# Minibinder designs against a Caldilineaceae NUDIX protein

The target was a NUDIX domain-containing protein from unclassified Caldilineaceae, possibly a single domain of it.

Target sequence: MARLRYVTGGGVVVCMDQVVLLDRPSRQEIRLPKGHVEPGEEPEVAARRETAEETGFADLRLLAGLGVQTVKFEYLNKRVRRTEHWFLYQLGSAVRQGRPPEDERQFRTMWRPWALARDLLTFEAERRILAEAILVWRKLQARA

Starting binder: MLAELIRRALRGVSDEDADADYPMYAAAILRSPEGRNISSAEFYRVFDEVMAERRRERERRAR

This is the structural model for those sequences.
């Protein structure tokens, strides 16, 4: 069986106890922003770029890394291993930039409180990332 | 009343844009004199109620 490996960067963006989610109606999925790390690109750079492309929020202030998650599955007779790098961002400017047309067609942006956001996420792997993010966020808020 | 402040801020704004731009509306209202004593949690609760009301009204009109 053929093997496929790739790396992604993704973002949890926070503002006033709300996090941004992407509703993908065509697949009936609710997701965190995420996309491929391109050749020569650092994972945090990819996460920032993909988050901005998918949500329109480009003023992202890195708060912390949320670690690396490996997801393994089979798809079209391939063993897939996806390495996911996740980052926690504080939203700076609430003004959205224009999104690429394909992202505008695919994703609707929405903001939800932490617990609701976790429950709305379609995939358990992303729910785990959000659970880690809220713990990190609370620790950072306690230091302030 | 907070619900009225939110309805006024959302006048002419689509539900999609309202959801996507939530932080802008929250910041504007919570920074105002009228919003000084309102928590983020209360703002979300009332905002969500206003959005639900808008959806129900739209559904009635489409009938």
């Amino acid at each position: 069986m053929a093997r496929l490996r790739y790396v992604t960067g993704g973002g949890v963006v926070v503002c006033m106890d709300q996090v941004v989610l992407l509703d993908r109606p065509s697949r009936q999925e609710i997701r965190l922003p995420k996309g491929h790390v391109e050749p020569g690109e650092e994972p945090e750079v990819a996460a920032r770029r993909e988050t901005a492309e998918e949500t329109g929020f480009a003023d992202l202030r890195l708060l912390a890394g949320l670690g690396v998650q490996t997801v393994k599955f089979e798809y079209l007779n391939k063993r897939v291993r996806r390495t996911e790098h996740w980052f926690l961002y504080q939203l700076g400017s609430a003004v959205r930039q224009g999104r690429p047309p394909e992202d505008e067609r695919q994703f609707r942006t929405m903001w939800r409180p932490w617990a609701l956001a976790r429950d709305l996420l379609t995939f358990e792997a992303e729910r785990r990332i959000l659970a880690e993010a809220i713990l990190v966020w609370r620790k950072l808020q306690a230091r302030a | 009343m907070l619900a009225e402040l939110i309805r006024r801020a959302l006048r002419g704004v689509s539900d999609e844009d309202a959801d996507a731009d939530y932080p802008m509306y929250a910041a504007a209202i919570l920074r105002s004199p009228e919003g000084r004593n309102i928590s983020s949690a209360e703002f979300y609760r009332v905002f969500d109620e206003v959005m639900a009301e808008r959806r129900r009204e739209r559904e009635r009109r489409a009938r």

Nothing here was measured: every structure and every effect on binding is a prediction.

## Helix 2 and the target's strands

P23F in the binder, compared with the starting design as reference, produced much looser predicted binding. P23, in helix 2, had rested against target C15, L91 and W111, whereas the variant found no reliable placement. This hydrophobic patch probably suited a compact proline and lacked room for a phenyl ring.

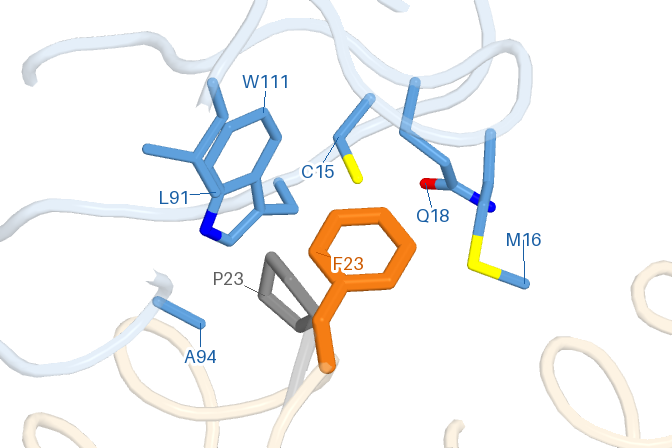
P23F near target C15, L91 and W111, with the old side chain gray, the new one orange and target residues blue. Here and below, any dashes link polar atoms that lie close in one sampled model; the text counts only contacts that most of the models share.

Once D19A was introduced, the design became a tighter predicted binder and the new reference. The helix 2 aspartate had lain against target M110 and formed a salt bridge with R112; alanine only grazed T109, M110 and W111. These contacts did not explain the gain, though burying a carboxylate beside methionine may have cost more than the bridge repaid.

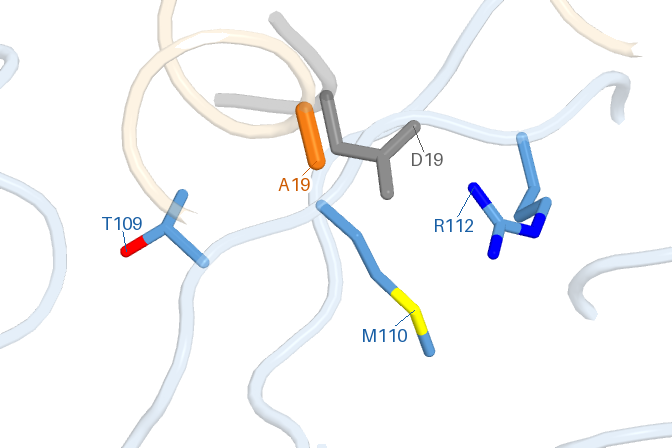
D19A beside target T109, M110 and R112.

The effect of E16W on predicted binding was strongly detrimental. In the reference, E16 of helix 2 formed a salt bridge with target R99. A bulky, neutral indole could not supply that charge pairing, which may be why no dependable complex emerged.

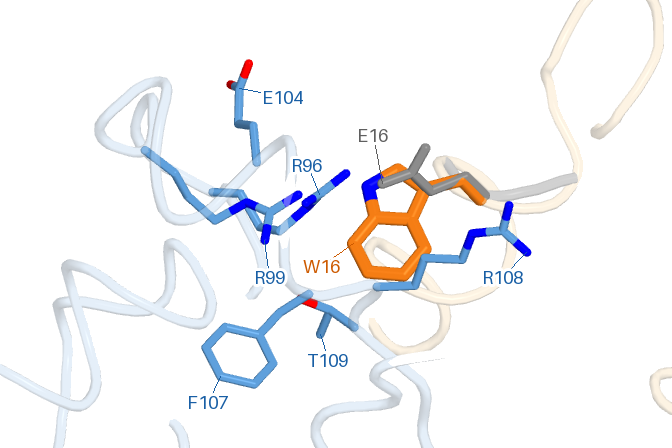
E16W laid onto the earlier design's pose, near target R99 and R108.

In a word, the prediction for Y22F was worse. Without its hydroxyl, this helix 2 ring kept target Q18 and W111 and added C15 and M16. Binder E16 gained a salt bridge to target R108, and binder A19 and A20 gained backbone hydrogen bonds to target W111 and T109. However, binder D17 lost its bridge to target R96, and A20 its packing on R96 and T109, possibly outweighing those gains.

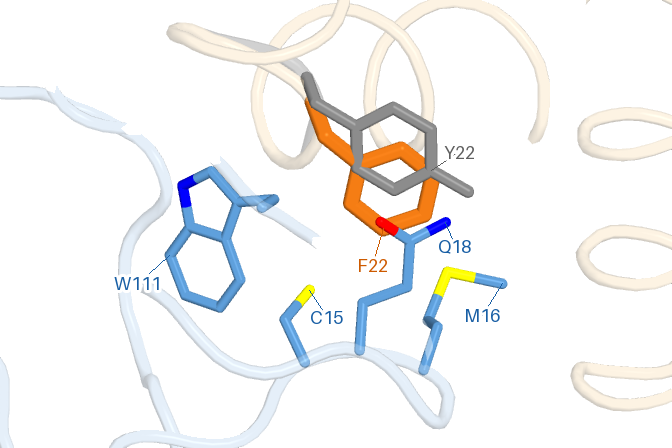
Y22F among target C15, M16, Q18 and W111.

## Around the target's M16 loop and arginines

With P23E+S40Y+Y44V, predicted binding weakened sharply, and the binder had no convincing position. P23E put a charge at the hydrophobic patch. In helix 3, S40 had touched target M16 and hydrogen-bonded to target D17, while Y44 had leaned on target Q18 and P113. Burying glutamate seemed costly, but any of the replacements could have contributed.

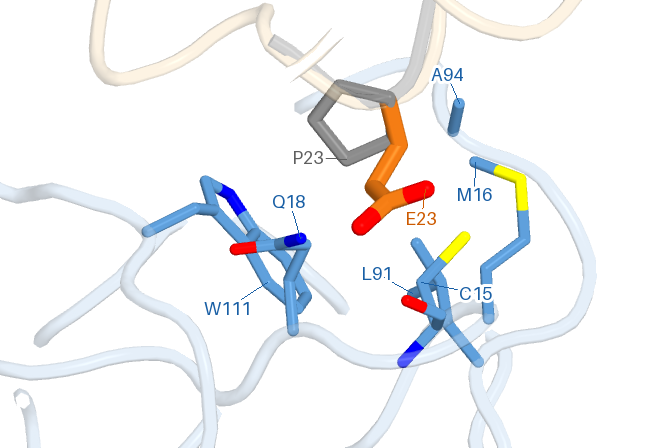
P23E laid onto the earlier design's pose, near target C15, L91 and W111.

The effect of E16M+A19V+D21Q on modelled binding was strongly negative, leaving no trustworthy pose. These helix 2 replacements removed the charges that had paired E16 with target R99 and D21 with target R96, and put a branched side chain where A19 had skimmed target M110. Lost attraction to the arginines was a plausible but untested cause.

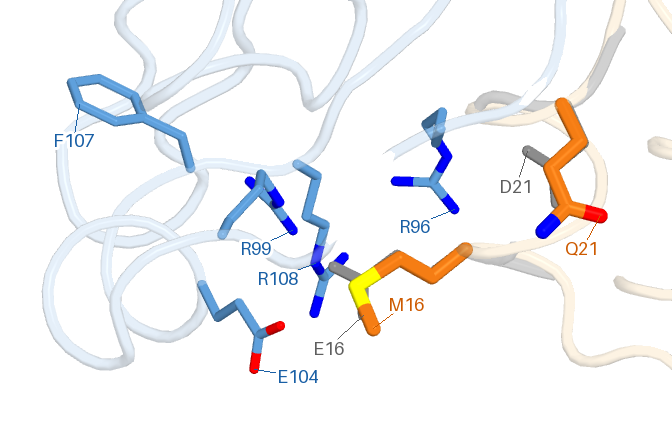
E16M and D21Q laid onto the earlier design's pose, near target R96 and R99.

E16N+Y22R+L30H, set against the reference, gave far looser predicted binding and no credible docking. Binder position 16 lost its charge pairing with target R99, arginine replaced the ring lying on target Q18 and W111, and histidine replaced a helix 2 leucine that had brushed target M16. Their separate effects remained unknown.

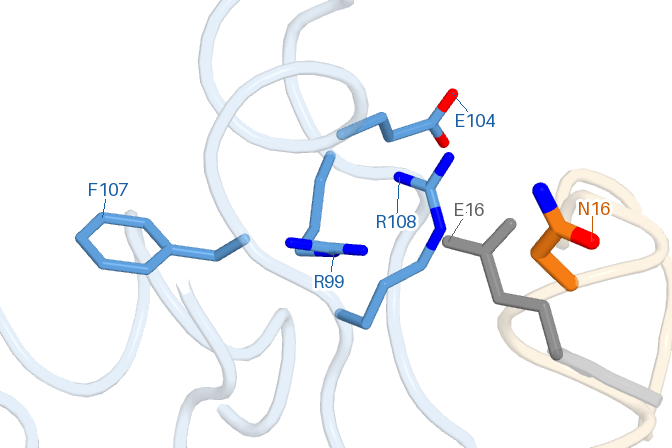
E16N near target R99, E104 and R108.

Once L30F was made, the design became a much weaker predicted binder, with no settled placement. L30 had made only glancing contact with target M16, so lost contact hardly explained this. The rigid ring may have crowded that loop or disturbed the binder's own packing.

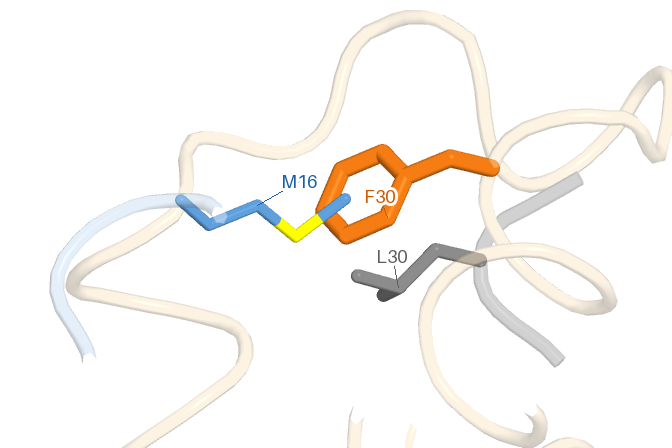
L30F beside target M16.

The effect of E16D+A26K+L30D on computed binding was highly unfavorable, and the pose became unreliable. Aspartate kept the charge of binder E16 but shortened its reach toward target R99. A26, in helix 2, had sat against target M16 with L30 nearby, so charging both positions probably suited that methionine poorly.

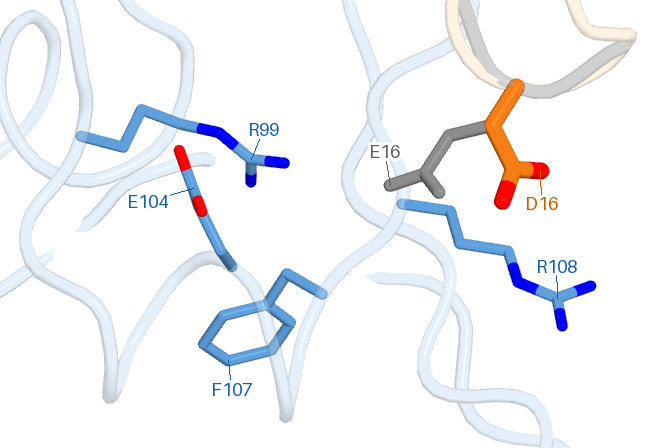
E16D laid onto the earlier design's pose, near target R99 and R108.

Summed up briefly, A26G+L30E+Y44L was predicted to be far worse, with no well-defined complex. Glycine removed the methyl group touching target M16 and may have loosened helix 2, while glutamate brought charge near the same methionine. Leucine replaced the ring on target Q18 and P113. No single cause could be separated out.

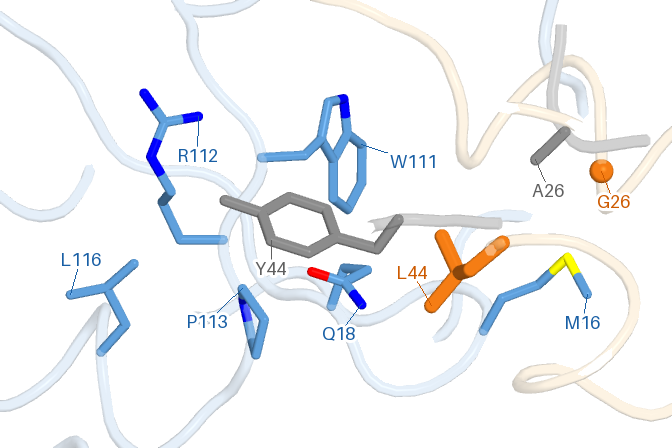
Y44L and A26G near target M16, Q18 and P113.

With E16S+A20F+D21N, modelled binding fell steeply and no reliable pose remained. The charges pairing binder E16 and D21 with target R99 and R96 were gone. A20, in helix 2, had nestled against target R96 and T109 with a backbone hydrogen bond to W111, an approach perhaps too close for phenylalanine.

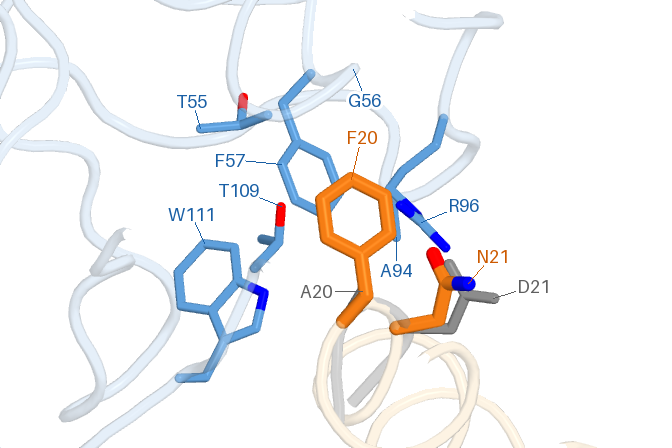
A20F and D21N laid onto the earlier design's pose, near target R96, T109 and W111.

## Target Q18, R96 and the W111 strand

The effect of D21N+Y22F+Y44N on predicted binding was strongly positive, and this design became the reference. Binder N21 held target R96 by a hydrogen bond in place of a salt bridge, and F22 lay against target M16, Q18 and W111. N44 gave up tyrosine's contact with target P113 but hydrogen-bonded to target Q18 and the M16 backbone, as a short amide is well equipped to do.

The surrounding changes matched those seen with Y22F alone, including the bridge from binder E16 to target R108. Since that design had fared worse, the gain probably involved N21, N44 or their combination with F22.

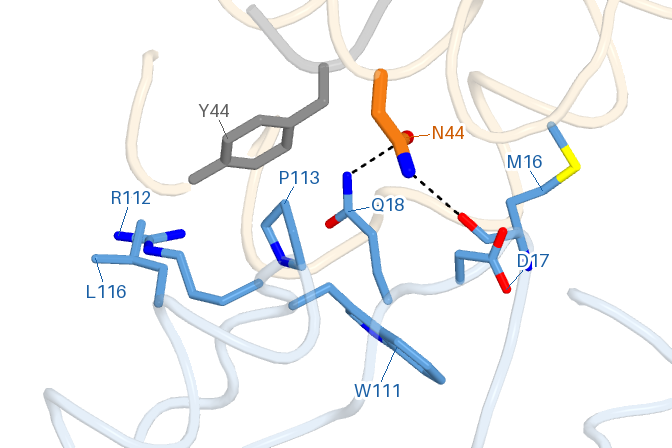
Y44N near target M16, D17, Q18 and P113.

A19I, compared with this reference, produced about equivalent predicted binding and was not kept. Like alanine, isoleucine touched target M110 and made a backbone-to-backbone hydrogen bond with W111. Binder A20 also gained a backbone bond to that tryptophan. Position 19 apparently worked mainly through its main chain, so extra bulk added little.

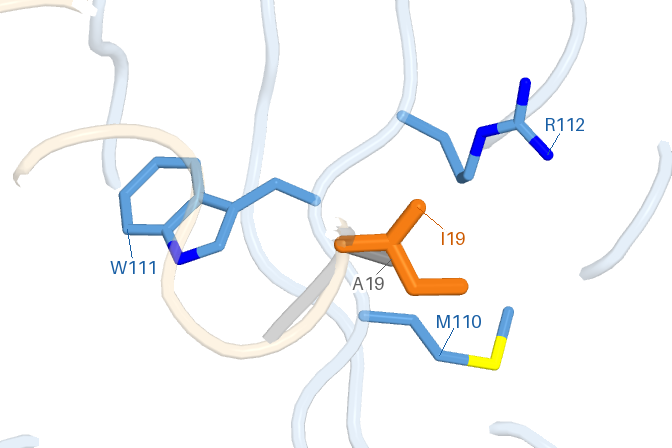
A19I beside target M110, W111 and R112.

Once A20V was introduced, the design became a weaker predicted binder. Alanine had made a backbone hydrogen bond to target T109; valine pressed on R96 and T109 and bonded through the backbone to W111. Meanwhile, binder E16 lost its bridge to target R108, and N21 its bond to R96. The branched side chain may have nudged these polar partners apart.

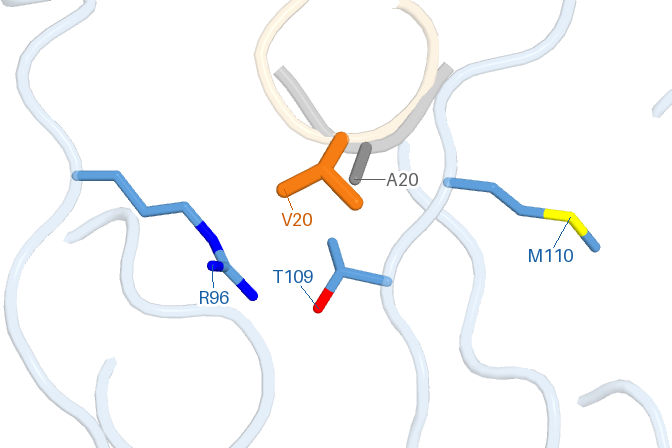
A20V near target R96, T109 and M110.

## Helix 3 and the rim of the interface

The effect of M24V+S40P+F47Y on predicted binding was favorable, and all three replacements entered the reference. In helix 2, M24 had grazed target A94, and valine also brushed F57 and R96. P40 kept serine's packing on target M16 and D17. Y47, in helix 3, lightly touched target Q18, where phenylalanine had made no lasting contact, while binder N44 stopped packing on Q18. Such small changes left the gain unexplained, although proline may have steadied the start of helix 3.

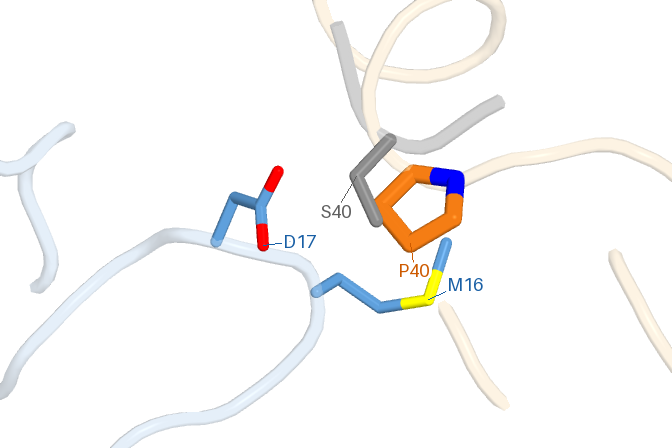
S40P beside target M16 and D17.

The one-word prediction for N21W+F22Y+Y47H was worse. Tryptophan traded the hydrogen bond to target R96 for packing, Y22 added target C15, and H47 still only grazed target Q18. Binder N44 lost its bond to the target M16 backbone and engaged target D17 instead, and binder D48 came near that like-charged aspartate. Binder P23 and P40 also lost touch with target A94 and D17, respectively. Poorer polar matching may have outweighed the new packing.

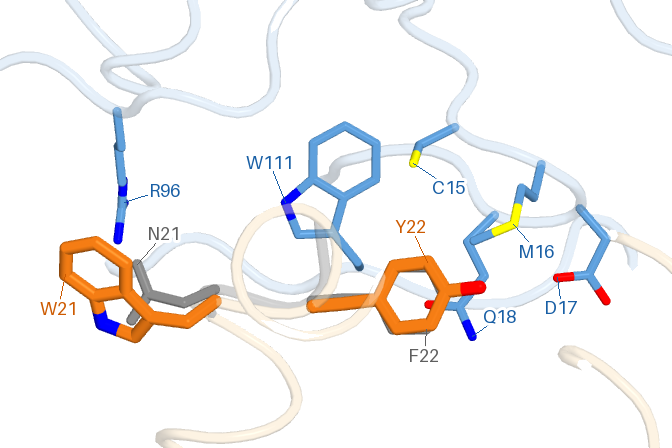
F22Y and N21W near target C15, Q18, R96 and W111.

With A27F+F43M+Y47N, predicted binding weakened greatly and the binder shifted. A27, in helix 2, had just reached target A94; phenylalanine lay against C15, M16, G92 and S93. In helix 3, M43 lost phenylalanine's contact with target M16, and N47 no longer reached Q18. The backbone bond to target W111 passed from binder A19 to A20, and the bonds to target T109 and R96 disappeared. The new ring may have levered the helix aside, though it was never tested alone.

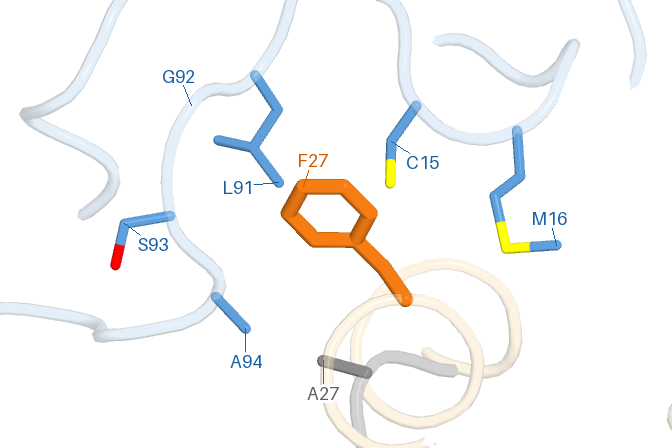
A27F near target C15, M16, G92 and S93.

The effect of N44Y on modelled binding was strongly negative. The restored tyrosine rested on target D17, Q18 and P113 but lacked asparagine's hydrogen bonds to Q18 and the M16 backbone. Binder P40 lost target D17, while F22 gained target C15. This single reversal showed that N44 mattered in this setting, most likely through its hydrogen bonds.

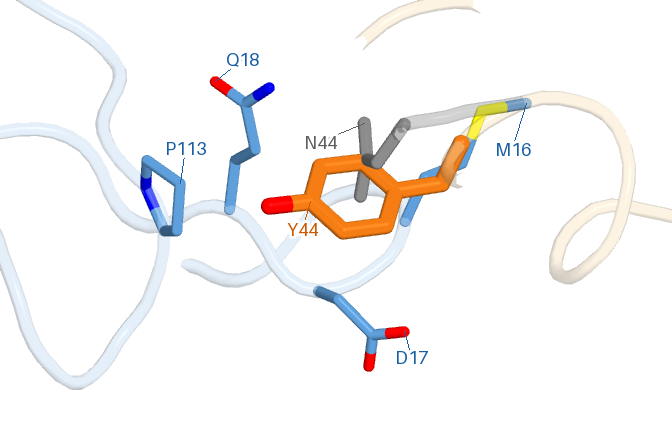
N44Y near target M16, D17, Q18 and P113.

E16K+A20E+N44W, relative to the reference, produced far looser predicted binding. Lysine replaced the salt bridge to target R108 with like charges close together. Binder E20 formed bridges to target R96 and R108 and kept the backbone bond to T109. W44 lay on target Q18 and P113 without asparagine's hydrogen bonds. The new bridges apparently could not offset the repulsion and lost bonds.

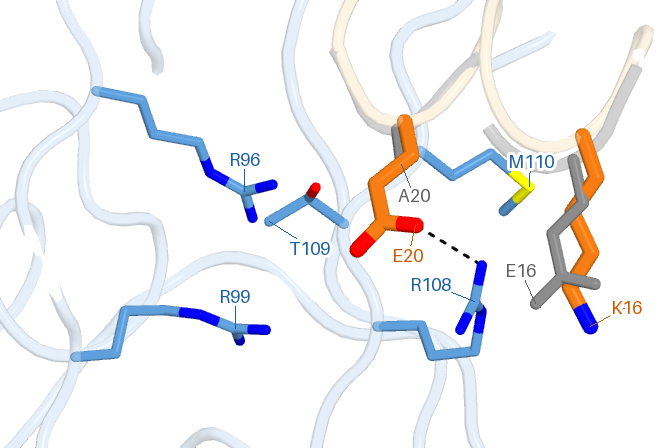
A20E and E16K near target R96, R108 and T109.

## The whole interface

The best design carried D19A+D21N+Y22F+M24V+S40P+Y44N+F47Y. It was predicted to bind far better than the start, with a confidently modelled interface.

Final binder: MLAELIRRALRGVSDEDAAANFPVYAAAILRSPEGRNISPAEFNRVYDEVMAERRRERERRAR

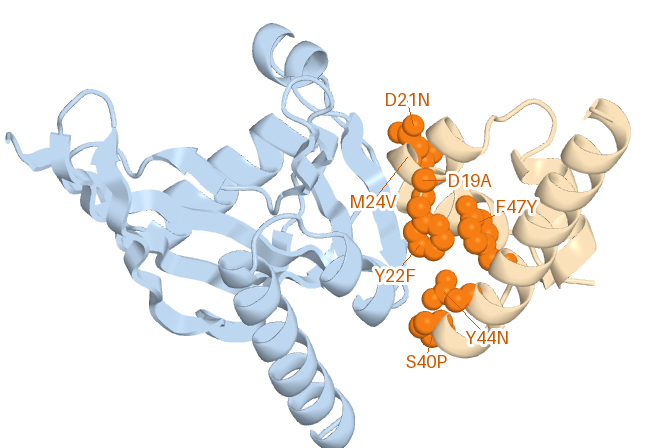
The final complex, with the target pale blue, the binder pale orange and side chains that differ from the start as orange spheres.

The predictions favored a compact hydrophobic center, with binder P23 against target C15, F57, L91, A94 and W111. Binder F22, L30, P40 and F43 gathered around target M16, although phenylalanine at 22 had been unfavorable as a lone replacement. Along the target's T109 to W111 strand, backbone hydrogen bonds went with alanine at binder position 20 and either alanine or isoleucine at 19.

Around that center, the models preferred well-placed polar groups: glutamate at binder position 16 for target R108, a hydrogen-bond acceptor at 21 for target R96, and asparagine at 44 for target Q18 and the M16 backbone. They argued against large rings at binder positions 16, 23, 30 and 44, and against valine at 20. Less certainly, because the evidence came from combined replacements, they also disfavored bulk at 27, positive charge facing the target's arginines, and charged side chains beside target M16 or the hydrophobic patch.